Side-chain replacements in an antibody Fv modelled against the HopJ effector

The starting design was an antibody Fv that sat on a largely helical face of the bacterial HopJ type III effector protein, with VH making most of the contact and VL a small share. Residues are numbered sequentially along each chain.

Target sequence: MTAETKDLTAFLTHINRALTEVEFEQTMAVIEHNYDYTPTAFKNGDTENEAGTNAGSCKIFAFAQLNNLSESTTLALFGKYYREDVLGNPEGDDHANIRNFIEYGWNGIKFDGQALTAKA

Starting design: VH: EVQLVQSGAEVKKPGASVKVSCKASGYTFIFYEMHWVRQAPGQGLEWIGGIRPKSGITYYRRKFQGRVTMTADTSTSTVYMELSSLRSEDTAVYYCARISSVSLLPGDFFDYWGQGTLVTVSS VL: DVQVTQSPSSLSASVGDRVTITCRSSQSVLLSNQRYTASWYLHKPGKAPQLLIYDTSNRASGVPDRFSGSGSGTDFTLTISSLQPEDFATYYCLQELRYPYTFGQGTKVEIK

Predicted starting complex, target first:
Amino acid sequence: MTAETKDLTAFLTHINRALTEVEFEQTMAVIEHNYDYTPTAFKNGDTENEAGTNAGSCKIFAFAQLNNLSESTTLALFGKYYREDVLGNPEGDDHANIRNFIEYGWNGIKFDGQALTAKA
Amino acid sequence: EVQLVQSGAEVKKPGASVKVSCKASGYTFIFYEMHWVRQAPGQGLEWIGGIRPKSGITYYRRKFQGRVTMTADTSTSTVYMELSSLRSEDTAVYYCARISSVSLLPGDFFDYWGQGTLVTVSS
Amino acid sequence: DVQVTQSPSSLSASVGDRVTITCRSSQSVLLSNQRYTASWYLHKPGKAPQLLIYDTSNRASGVPDRFSGSGSGTDFTLTISSLQPEDFATYYCLQELRYPYTFGQGTKVEIK
């Protein structure tokens, strides 16, 4: 069954079948098509993210919470930033939000407000 | 290849403590949780708890809270589980098992298991 | 806590039989997140447990295609389409959607 690139239900179904085929740009497109974004401060383990910084991480964590995604599915939404940059370089210090989410999981995520609102 | 190698069998008296080790190899140790599961004679599998090895964050089943301590040594890729105030009902085979939370497969599951460590508590 | 109940507790079967084991959780999960509701493990005396099925219906690497999983909501099944001599073991389902992780009580599959 062919999924529409920006349809939320089709995207969620597709990513469950093929975590390695998820690309960050596709994740961003799906979120932007289905939600209105409000820059929002959030904590991620040891990382403090001010409103308007790290927008990709802010969007992905908010999206994943709204859709009750697992930690592994949430990480996969980062695409090659996760599976190549982070998994391929365990000692690296790049992508702090991805690395902190591996260490702390959902318990380390605290939003100061609502970053995503579903479009009508 | 992923391997989880546990320390050998232990015989303990009631009231003592036991510390079981689980040495991991064949994967990036800090990217996976390590959990512990036991099976008492004639019983099913029972989850005890788990640890995130880099941060040291632990999760314990409520019945073991206060008696179990899990630690990780990232320099040796080894996880330890210590169970104190041992009772005869703690006699069981104890398994370490890796959670597949960073695998590129959907869901979280125990994909690799240690060989098990028999702990016998007898007076 | 989420309770997980397996049925049956034991069964006797012959080589070639079709075997079905069911697992029921005490709590529903949100519909959008039901994909994490069950995994299935095989356990033989003196050996470590072995993953058979993850995420309800996916076979682990190296698991024969006679093993299949299905289910939705609170109800999950493991099916062995044609039982082989090496399949006589105890089978466990596991929920790991939320702590504490809970195993079913096990289903012992014995030779008839």
């Amino acid at each position: 069954m062919t999924a529409e690139t920006k349809d939320l239900t089709a995207f969620l179904t597709h990513i469950n079948r093929a975590l390695t085929e998820v690309e960050f740009e596709q994740t961003m497109a799906v979120i932007e098509h289905n939600y209105d974004y409000t820059p929002t401060a959030f904590k991620n383990g040891d990382t403090e993210n001010e409103a308007g910084t790290n927008a990709g991480s802010c969007k992905i964590f908010a999206f994943a919470q709204l859709n009750n995604l697992s930690e592994s599915t949430t990480l996969a939404l980062f695409g090659k930033y996760y599976r190549e940059d982070v998994l391929g370089n365990p000692e690296g210090d790049d992508h702090a939000n991805i690395r902190n989410f591996i260490e702390y999981g959902w318990n380390g995520i605290k939003f100061d407000g609502q970053a995503l609102t579903a479009k009508a | 290849e992923v391997q989880l190698v546990q320390s050998g069998a232990e015989v303990k008296k009631p009231g003592a403590s036991v510390k079981v080790s689980c040495k991991a190899s064949g994967y990036t140790f800090i990217f996976y949780e390590m959990h512990w599961v036991r099976q008492a004679p004639g019983q099913g599998l029972e989850w005890i708890g788990g640890i995130r090895p880099k941060s040291g964050i632990t999760y314990y089943r409520r019945k073991f809270q206060g008696r179990v301590t899990m630690t990780a040594d990232t320099s040796t890729s080894t996880v330890y589980m210590e169970l104190s105030s041992l009772r005869s009902e703690d006699t069981a085979v104890y398994y370490c098992a890796r959670i597949s939370s960073v695998s590129l497969l959907p869901g979280d599951f125990f994909d690799y298991w240690g060989q098990g460590t028999l702990v016998t508590v007898s007076s | 806590d989420v309770q997980v109940t397996q049925s049956p507790s034991s069964l006797s079967a012959s080589v070639g039989d079709r075997v079905t084991i069911t697992c029921r959780s005490s709590q529903s999960v949100l519909l959008s997140n039901q994909r994490y509701t069950a995994s299935w493990y095989l356990h033989k005396p003196g050996k470590a447990p072995q993953l058979l099925i993850y995420d309800t219906s996916n076979r682990a690497s190296g698991v024969p295609d006679r093993f299949s999983g299905s289910g939705s909501g609170t109800d999950f099944t493991l099916t062995i389409s044609s039982l082989q001599p090496e399949d006589f073991a105890t089978y466990y389902c596991l929920q790991e959607l939320r702590y504490p992780y809970t195993f079913g009580q096990g289903t012992k599959v014995e030779i008839k």

In CDR-H1, VH T28 and F31 rested on target P90, with F31 also reaching target L87 and I102, while VH E33 lay near the similarly charged target E71. In CDR-H2, VH R52 formed a salt bridge with target E71 and a hydrogen bond to the backbone of target I102. VH K54 paired with target E103, VH S55 bonded to that residue's backbone, and VH S55 and I57 lay against target Y104.

From CDR-H3, VH V102 met target Y82 and I102, VH L104 met target T20 and L87, and VH P106 met target L19. In CDR-L1, VL S32 hydrogen-bonded to the backbone of target N67, and VL R35 to target N16. All structures and effects described here were computed by structure prediction, and none was confirmed by experiment.

The first variant, VL S32→Y, was predicted to boost binding. The serine's hydrogen bond to the target N67 backbone disappeared, and the tyrosine only grazed target L66, so the local contacts do not explain the gain. Elsewhere, VH R52 settled against target Y104, which may point to a small shift in how the Fv sat. This variant became the parent sequence, meaning the best design so far, on which the next variant was built and against which it was judged.

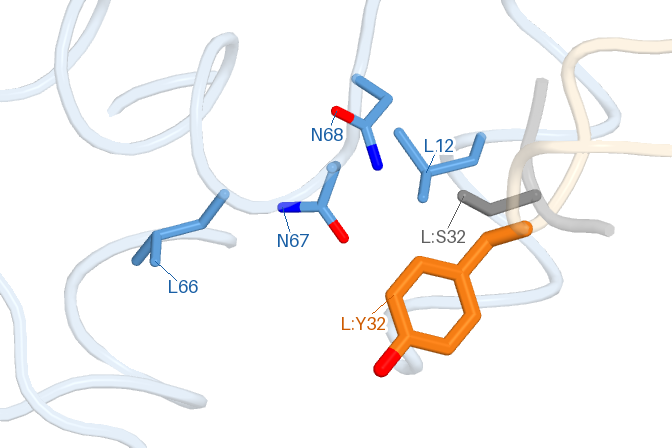
VL S32→Y is shown with the old side chain in gray, the new one in orange, and target L12, L66, N67 and N68 in blue. In every panel, a dashed line is a polar contact in that particular model; the description keeps to bonds found in a majority of the models.

VH S55→N/D108→N was predicted to diminish binding sharply. VH S55 had bonded to the target E103 backbone and leaned on target Y104, whereas VH D108 had only skimmed target S72. The variant could not be placed reliably on the target. Asparagine may be too large for the serine's niche, but the effects of the two replacements could not be separated, and neither was kept.

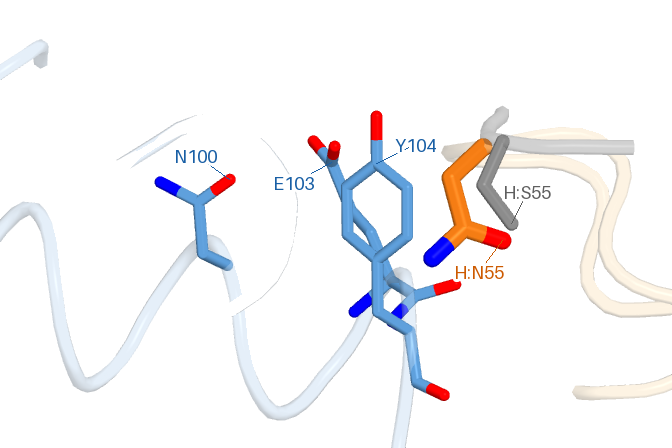
VH S55→N is overlaid on the parent's pose beside target N100, E103 and Y104.

A large drop in predicted binding also followed VL Q34→G. The glutamine had made only glancing contact with target N16 and N68, too little to explain why the variant had no dependable pose. Glycine allows far more backbone freedom, so it may have loosened CDR-L1. The parent sequence stayed as it was.

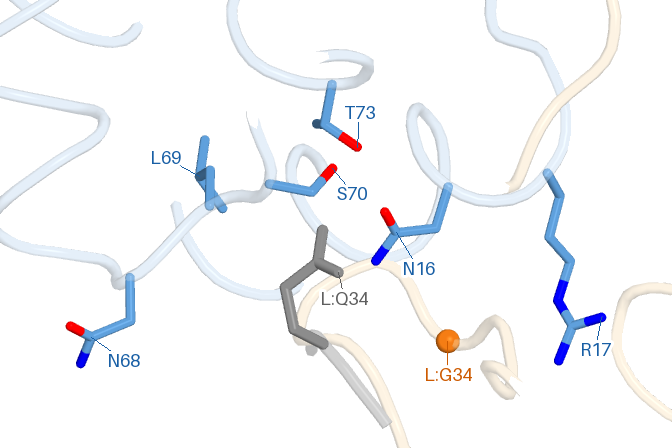
VL Q34→G is overlaid on the parent's pose with target N16, R17, N68, L69, S70 and T73.

With VL R35→N/R98→Q, predicted binding was boosted. In the parent, VL R35 by now only brushed target R17, and VL R98 brushed target N68 and L69. Neither new residue held a lasting contact, but the VH S101 backbone and VH D108 gained hydrogen bonds to target S72. Removing long, charged side chains from the rim may have let CDR-H3 seat better, although neither replacement could be credited alone. Both entered the parent sequence.

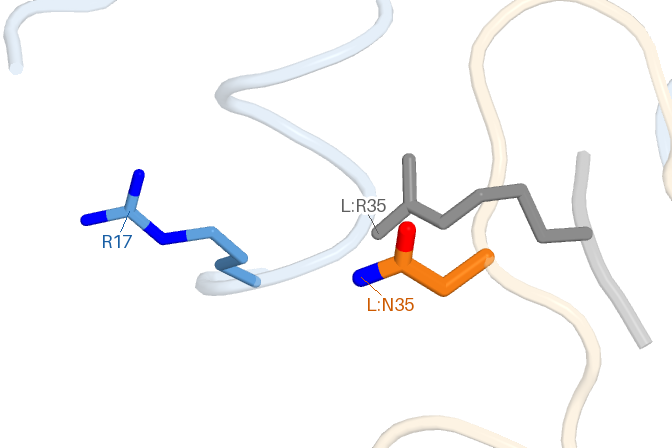
VL R35→N is shown near target R17.

VL Y32→G was predicted to diminish binding greatly and was discarded. The tyrosine had touched target N67 and N68 only lightly, yet with glycine there was no trustworthy placement. As at VL position 34, added loop flexibility is a more plausible cause than the loss of such faint contacts.

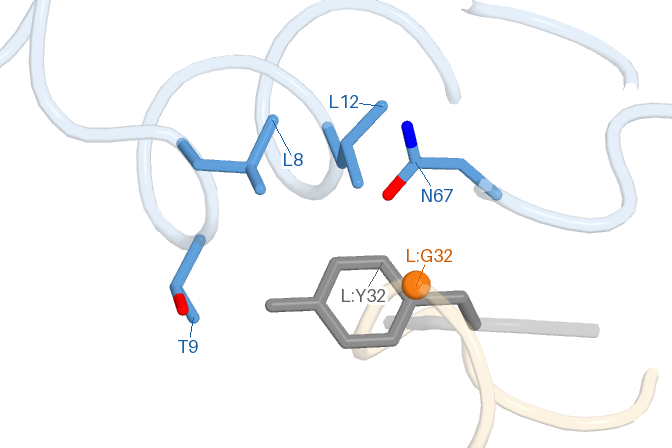
VL Y32→G is shown with target L8, T9, L12 and N67.

The CDR-H3 pair VH S101→P/L105→I diminished predicted binding. Proline kept the backbone hydrogen bond to target S72, and isoleucine grazed target L19 just as leucine had. The VH V102 backbone gained a bond to target Y82, VH P106 met target L19, and VL Q34 bonded to target S70, while VH D108 lost its bond to target S72. That loss, or strain from the rigid proline, might have outweighed the gains, but the contacts gave no clear answer. The pair was not carried forward.

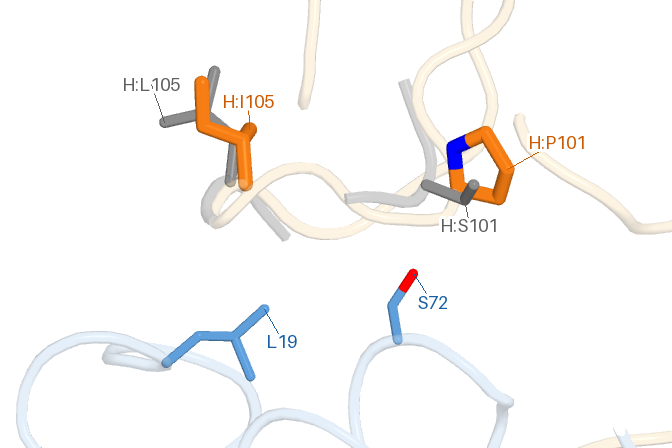
VH S101→P/L105→I is shown beside target L19 and S72.

For VH I57→K, the prediction was severely diminished binding. Isoleucine had lain against target Y104, a natural match between a branched hydrocarbon and an aromatic ring, and the lysine variant found no convincing pose. Because this replacement came alone, it suggests that the position needs a compact nonpolar surface that a flexible, charged side chain supplies poorly. The parent sequence retained isoleucine.

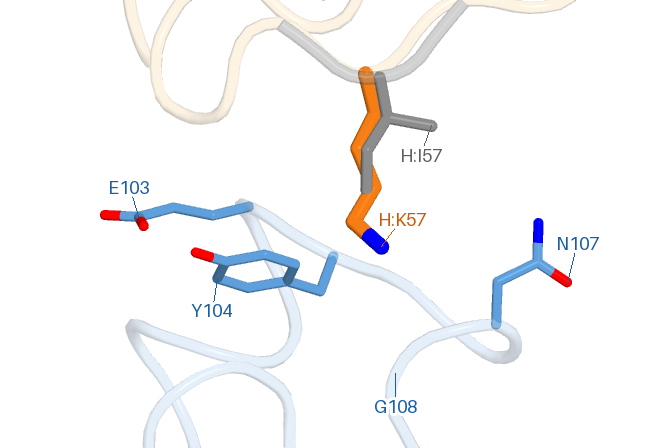
VH I57→K is overlaid on the parent's pose near target E103, Y104, N107 and G108.

VL L31→N/Q34→N left predicted binding essentially unchanged. VL L31 had skimmed target N68 and VL Q34 had rested on target N16, whereas neither asparagine stayed in touch with the target. The bonds from VH S101 and D108 to target S72 also vanished, so they seem not to have been essential. Tolerance of asparagine at VL position 34 fitted the idea that glycine had acted there through the backbone. The parent sequence was kept.

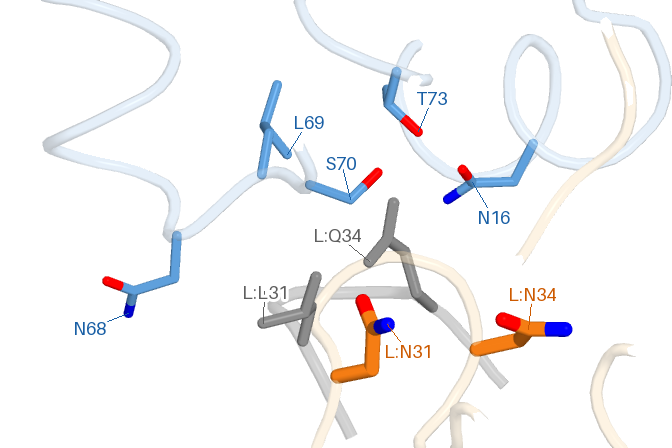
VL L31→N/Q34→N is shown with target N16, N68, L69, S70 and T73.

Combining VH I57→S/VL Y32→S was predicted to diminish binding steeply, and the variant was set aside. It had no reliable pose, where the parent had held VH I57 against target Y104 and VL Y32 loosely near target N67 and N68. Serine offers an aromatic ring little nonpolar surface, and at VL position 32 it had already ranked below tyrosine, so either replacement could have contributed.

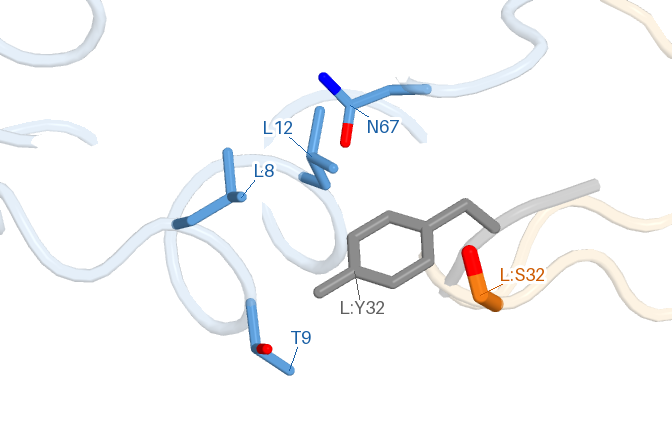
VL Y32→S is overlaid on the parent's pose with target L8, T9, L12 and N67.

VH S55→N/S101→N greatly diminished modelled binding and was not adopted. VH S55 had fitted against target E103 and Y104 while bonding to the E103 backbone, and the VH S101 backbone had bonded to target S72. The new complex was too uncertain to read. A repeated large loss with VH S55→N cast suspicion on that replacement without isolating it.

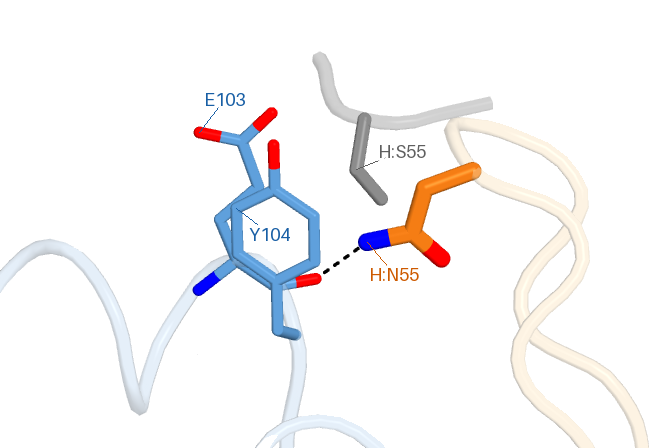
VH S55→N is shown beside target E103 and Y104.

VH E33→R/VL Y32→D was predicted to boost binding strongly. VH E33 had held a negative charge near target E71, and although arginine only just reached that residue, it presumably relieved the repulsion. Where VL Y32 had merely brushed target N67 and N68, the aspartate nestled against target S70 and T73. It hydrogen-bonded to both and to the S70 backbone, and its own backbone bonded to that of target N68. A short carboxylate suits such a site, where hydroxyls and backbone amides gather near the start of a helix.

In addition, VH V102 came against target Y82 and L87, and VL N33 against target L12. Both replacements made chemical sense, but their separate shares of the gain were unknown. Together they passed into the parent sequence.

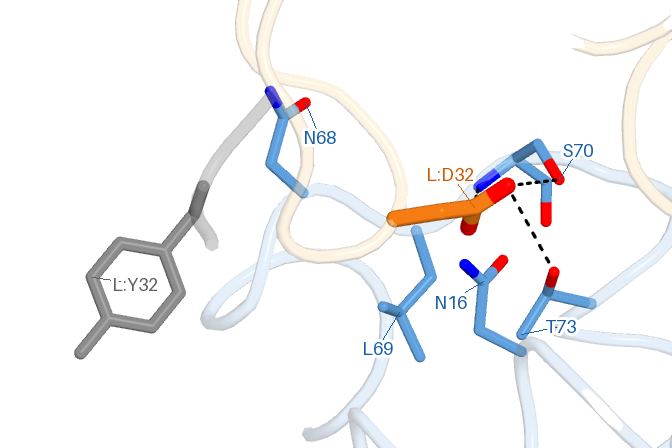
VL Y32→D is shown with the previous binder overlaid on the new pose, among target N16, N68, L69, S70 and T73.

On this parent, VH S55→N/VL Q34→N was predicted to diminish binding heavily and was dropped. VH S55 had still been tucked against target E103 and Y104, VL Q34 had hardly reached target N16, and the variant lacked a credible pose. Since VL Q34→N had been tolerated in an earlier pair, VH S55→N was the likelier cause, perhaps because it crowded the close approach to the target backbone.

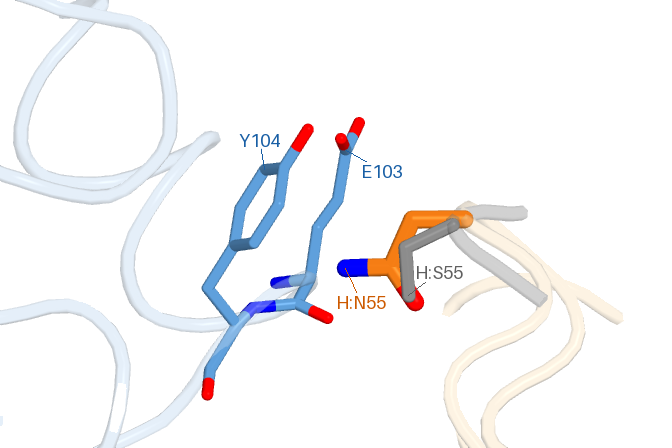
VH S55→N is overlaid on the parent's pose next to target E103 and Y104.

Predicted binding was also greatly diminished by VH R52→W. The arginine had combined a salt bridge to target E71, a hydrogen bond to the target I102 backbone and contact with target Y104. Tryptophan could in principle lie against a tyrosine, but it is uncharged, bulky and rigid, which probably explains why no dependable pose emerged. Arginine stayed in the parent sequence.

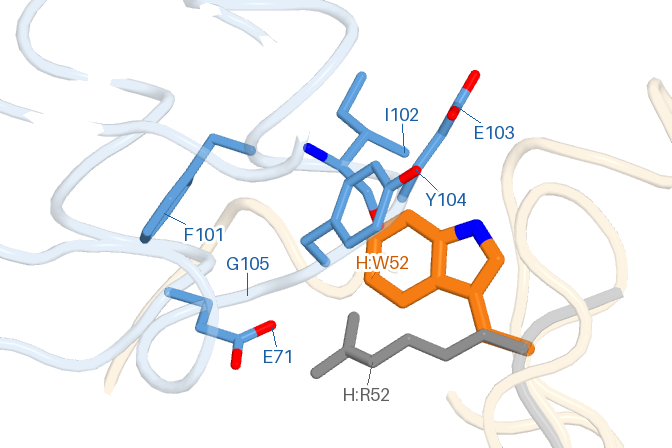
VH R52→W is overlaid on the parent's pose with target E71, F101, I102, E103, Y104 and G105.

The variant VH L105→H/VL D32→Q was predicted to diminish binding. VH L105 had grazed target L19, whereas the histidine made a backbone hydrogen bond to target S72, and VH P106 gained contacts with target L19 and S70. The glutamine kept the hydrogen bonds to target S70 and T73 and reached target N16 and L69, but lacked the aspartate's backbone pairing with target N68. The shorter, charged aspartate may fit better, or the histidine may have carried a cost of its own. Despite the new contacts, neither replacement was kept.

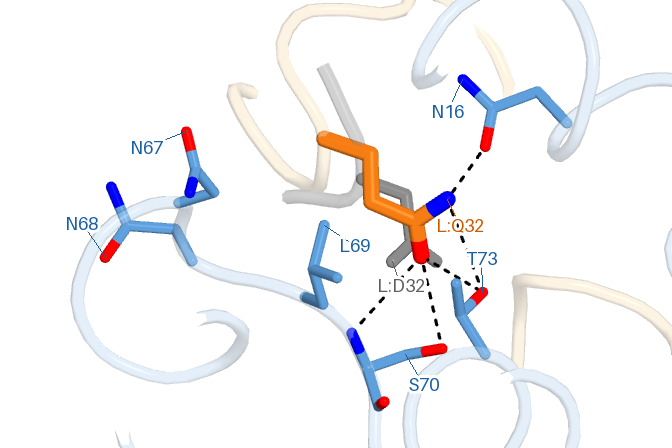
VL D32→Q is shown among target N16, N67, N68, L69, S70 and T73.

VH L104→K diminished computed binding, leaving the parent sequence in place. Leucine had sat against target T20 and Y82, while lysine made only a backbone-to-backbone bond with target L19. CDR-L1 shifted too: VL D32 met target L69 but lost its bond to target N68 and its close fit on T73, VL N33 left target L12, and VL Q34 engaged target T13. A charge on this largely nonpolar patch may have tilted the whole Fv.

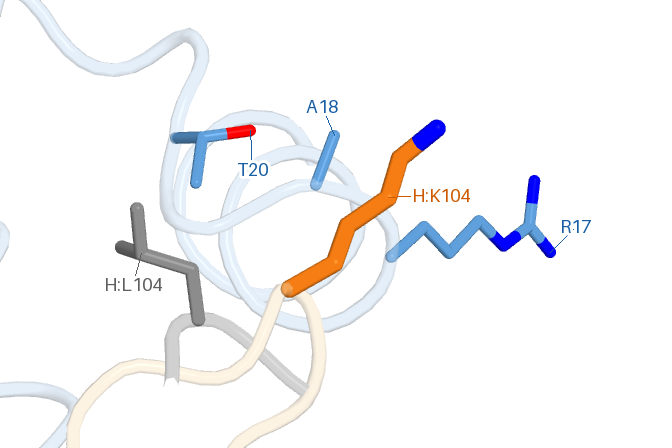
VH L104→K is shown with the previous binder overlaid on the new pose, near target R17, A18 and T20.

The best design overall differed from the start by VH E33→R and VL S32→D/R35→N/R98→Q. Together these replacements were predicted to boost binding greatly, and the interface was modelled with confidence.

Final design: VH: EVQLVQSGAEVKKPGASVKVSCKASGYTFIFYRMHWVRQAPGQGLEWIGGIRPKSGITYYRRKFQGRVTMTADTSTSTVYMELSSLRSEDTAVYYCARISSVSLLPGDFFDYWGQGTLVTVSS VL: DVQVTQSPSSLSASVGDRVTITCRSSQSVLLDNQNYTASWYLHKPGKAPQLLIYDTSNRASGVPDRFSGSGSGTDFTLTISSLQPEDFATYYCLQELQYPYTFGQGTKVEIK

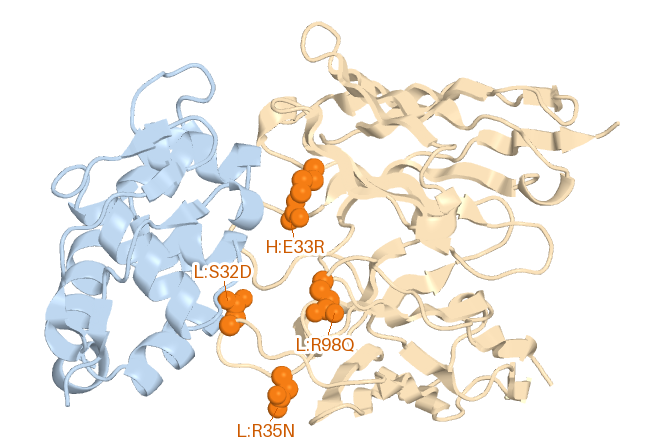
The whole final complex is shown with the target in pale blue, the binder in pale orange and the side chains that differ from the start as orange spheres.

Against this target, the predictions favored a binder that met the acidic target residues E71 and E103 with positive charge, through arginine at VH 52 and lysine at VH 54, and had no acid at VH 33. Beside target Y104, they favored a small serine at VH 55 and a nonpolar isoleucine at VH 57. Hydrophobic VH F31, V102 and L104 covered the patch around target Y82, L87 and I102, although VH F31 and V102, like K54, were never varied. On the VL side, the best design had an aspartate at position 32 bonding to target N68, S70 and T73, with neutral amides in place of arginines at VL 35 and 98.

The predictions argued against lysine at VH 57 or 104, tryptophan at VH 52, glycine at VL 32 or 34 and probably asparagine at VH 55. They favored matching charge, size and loop shape to each patch of the target over simply adding contacts.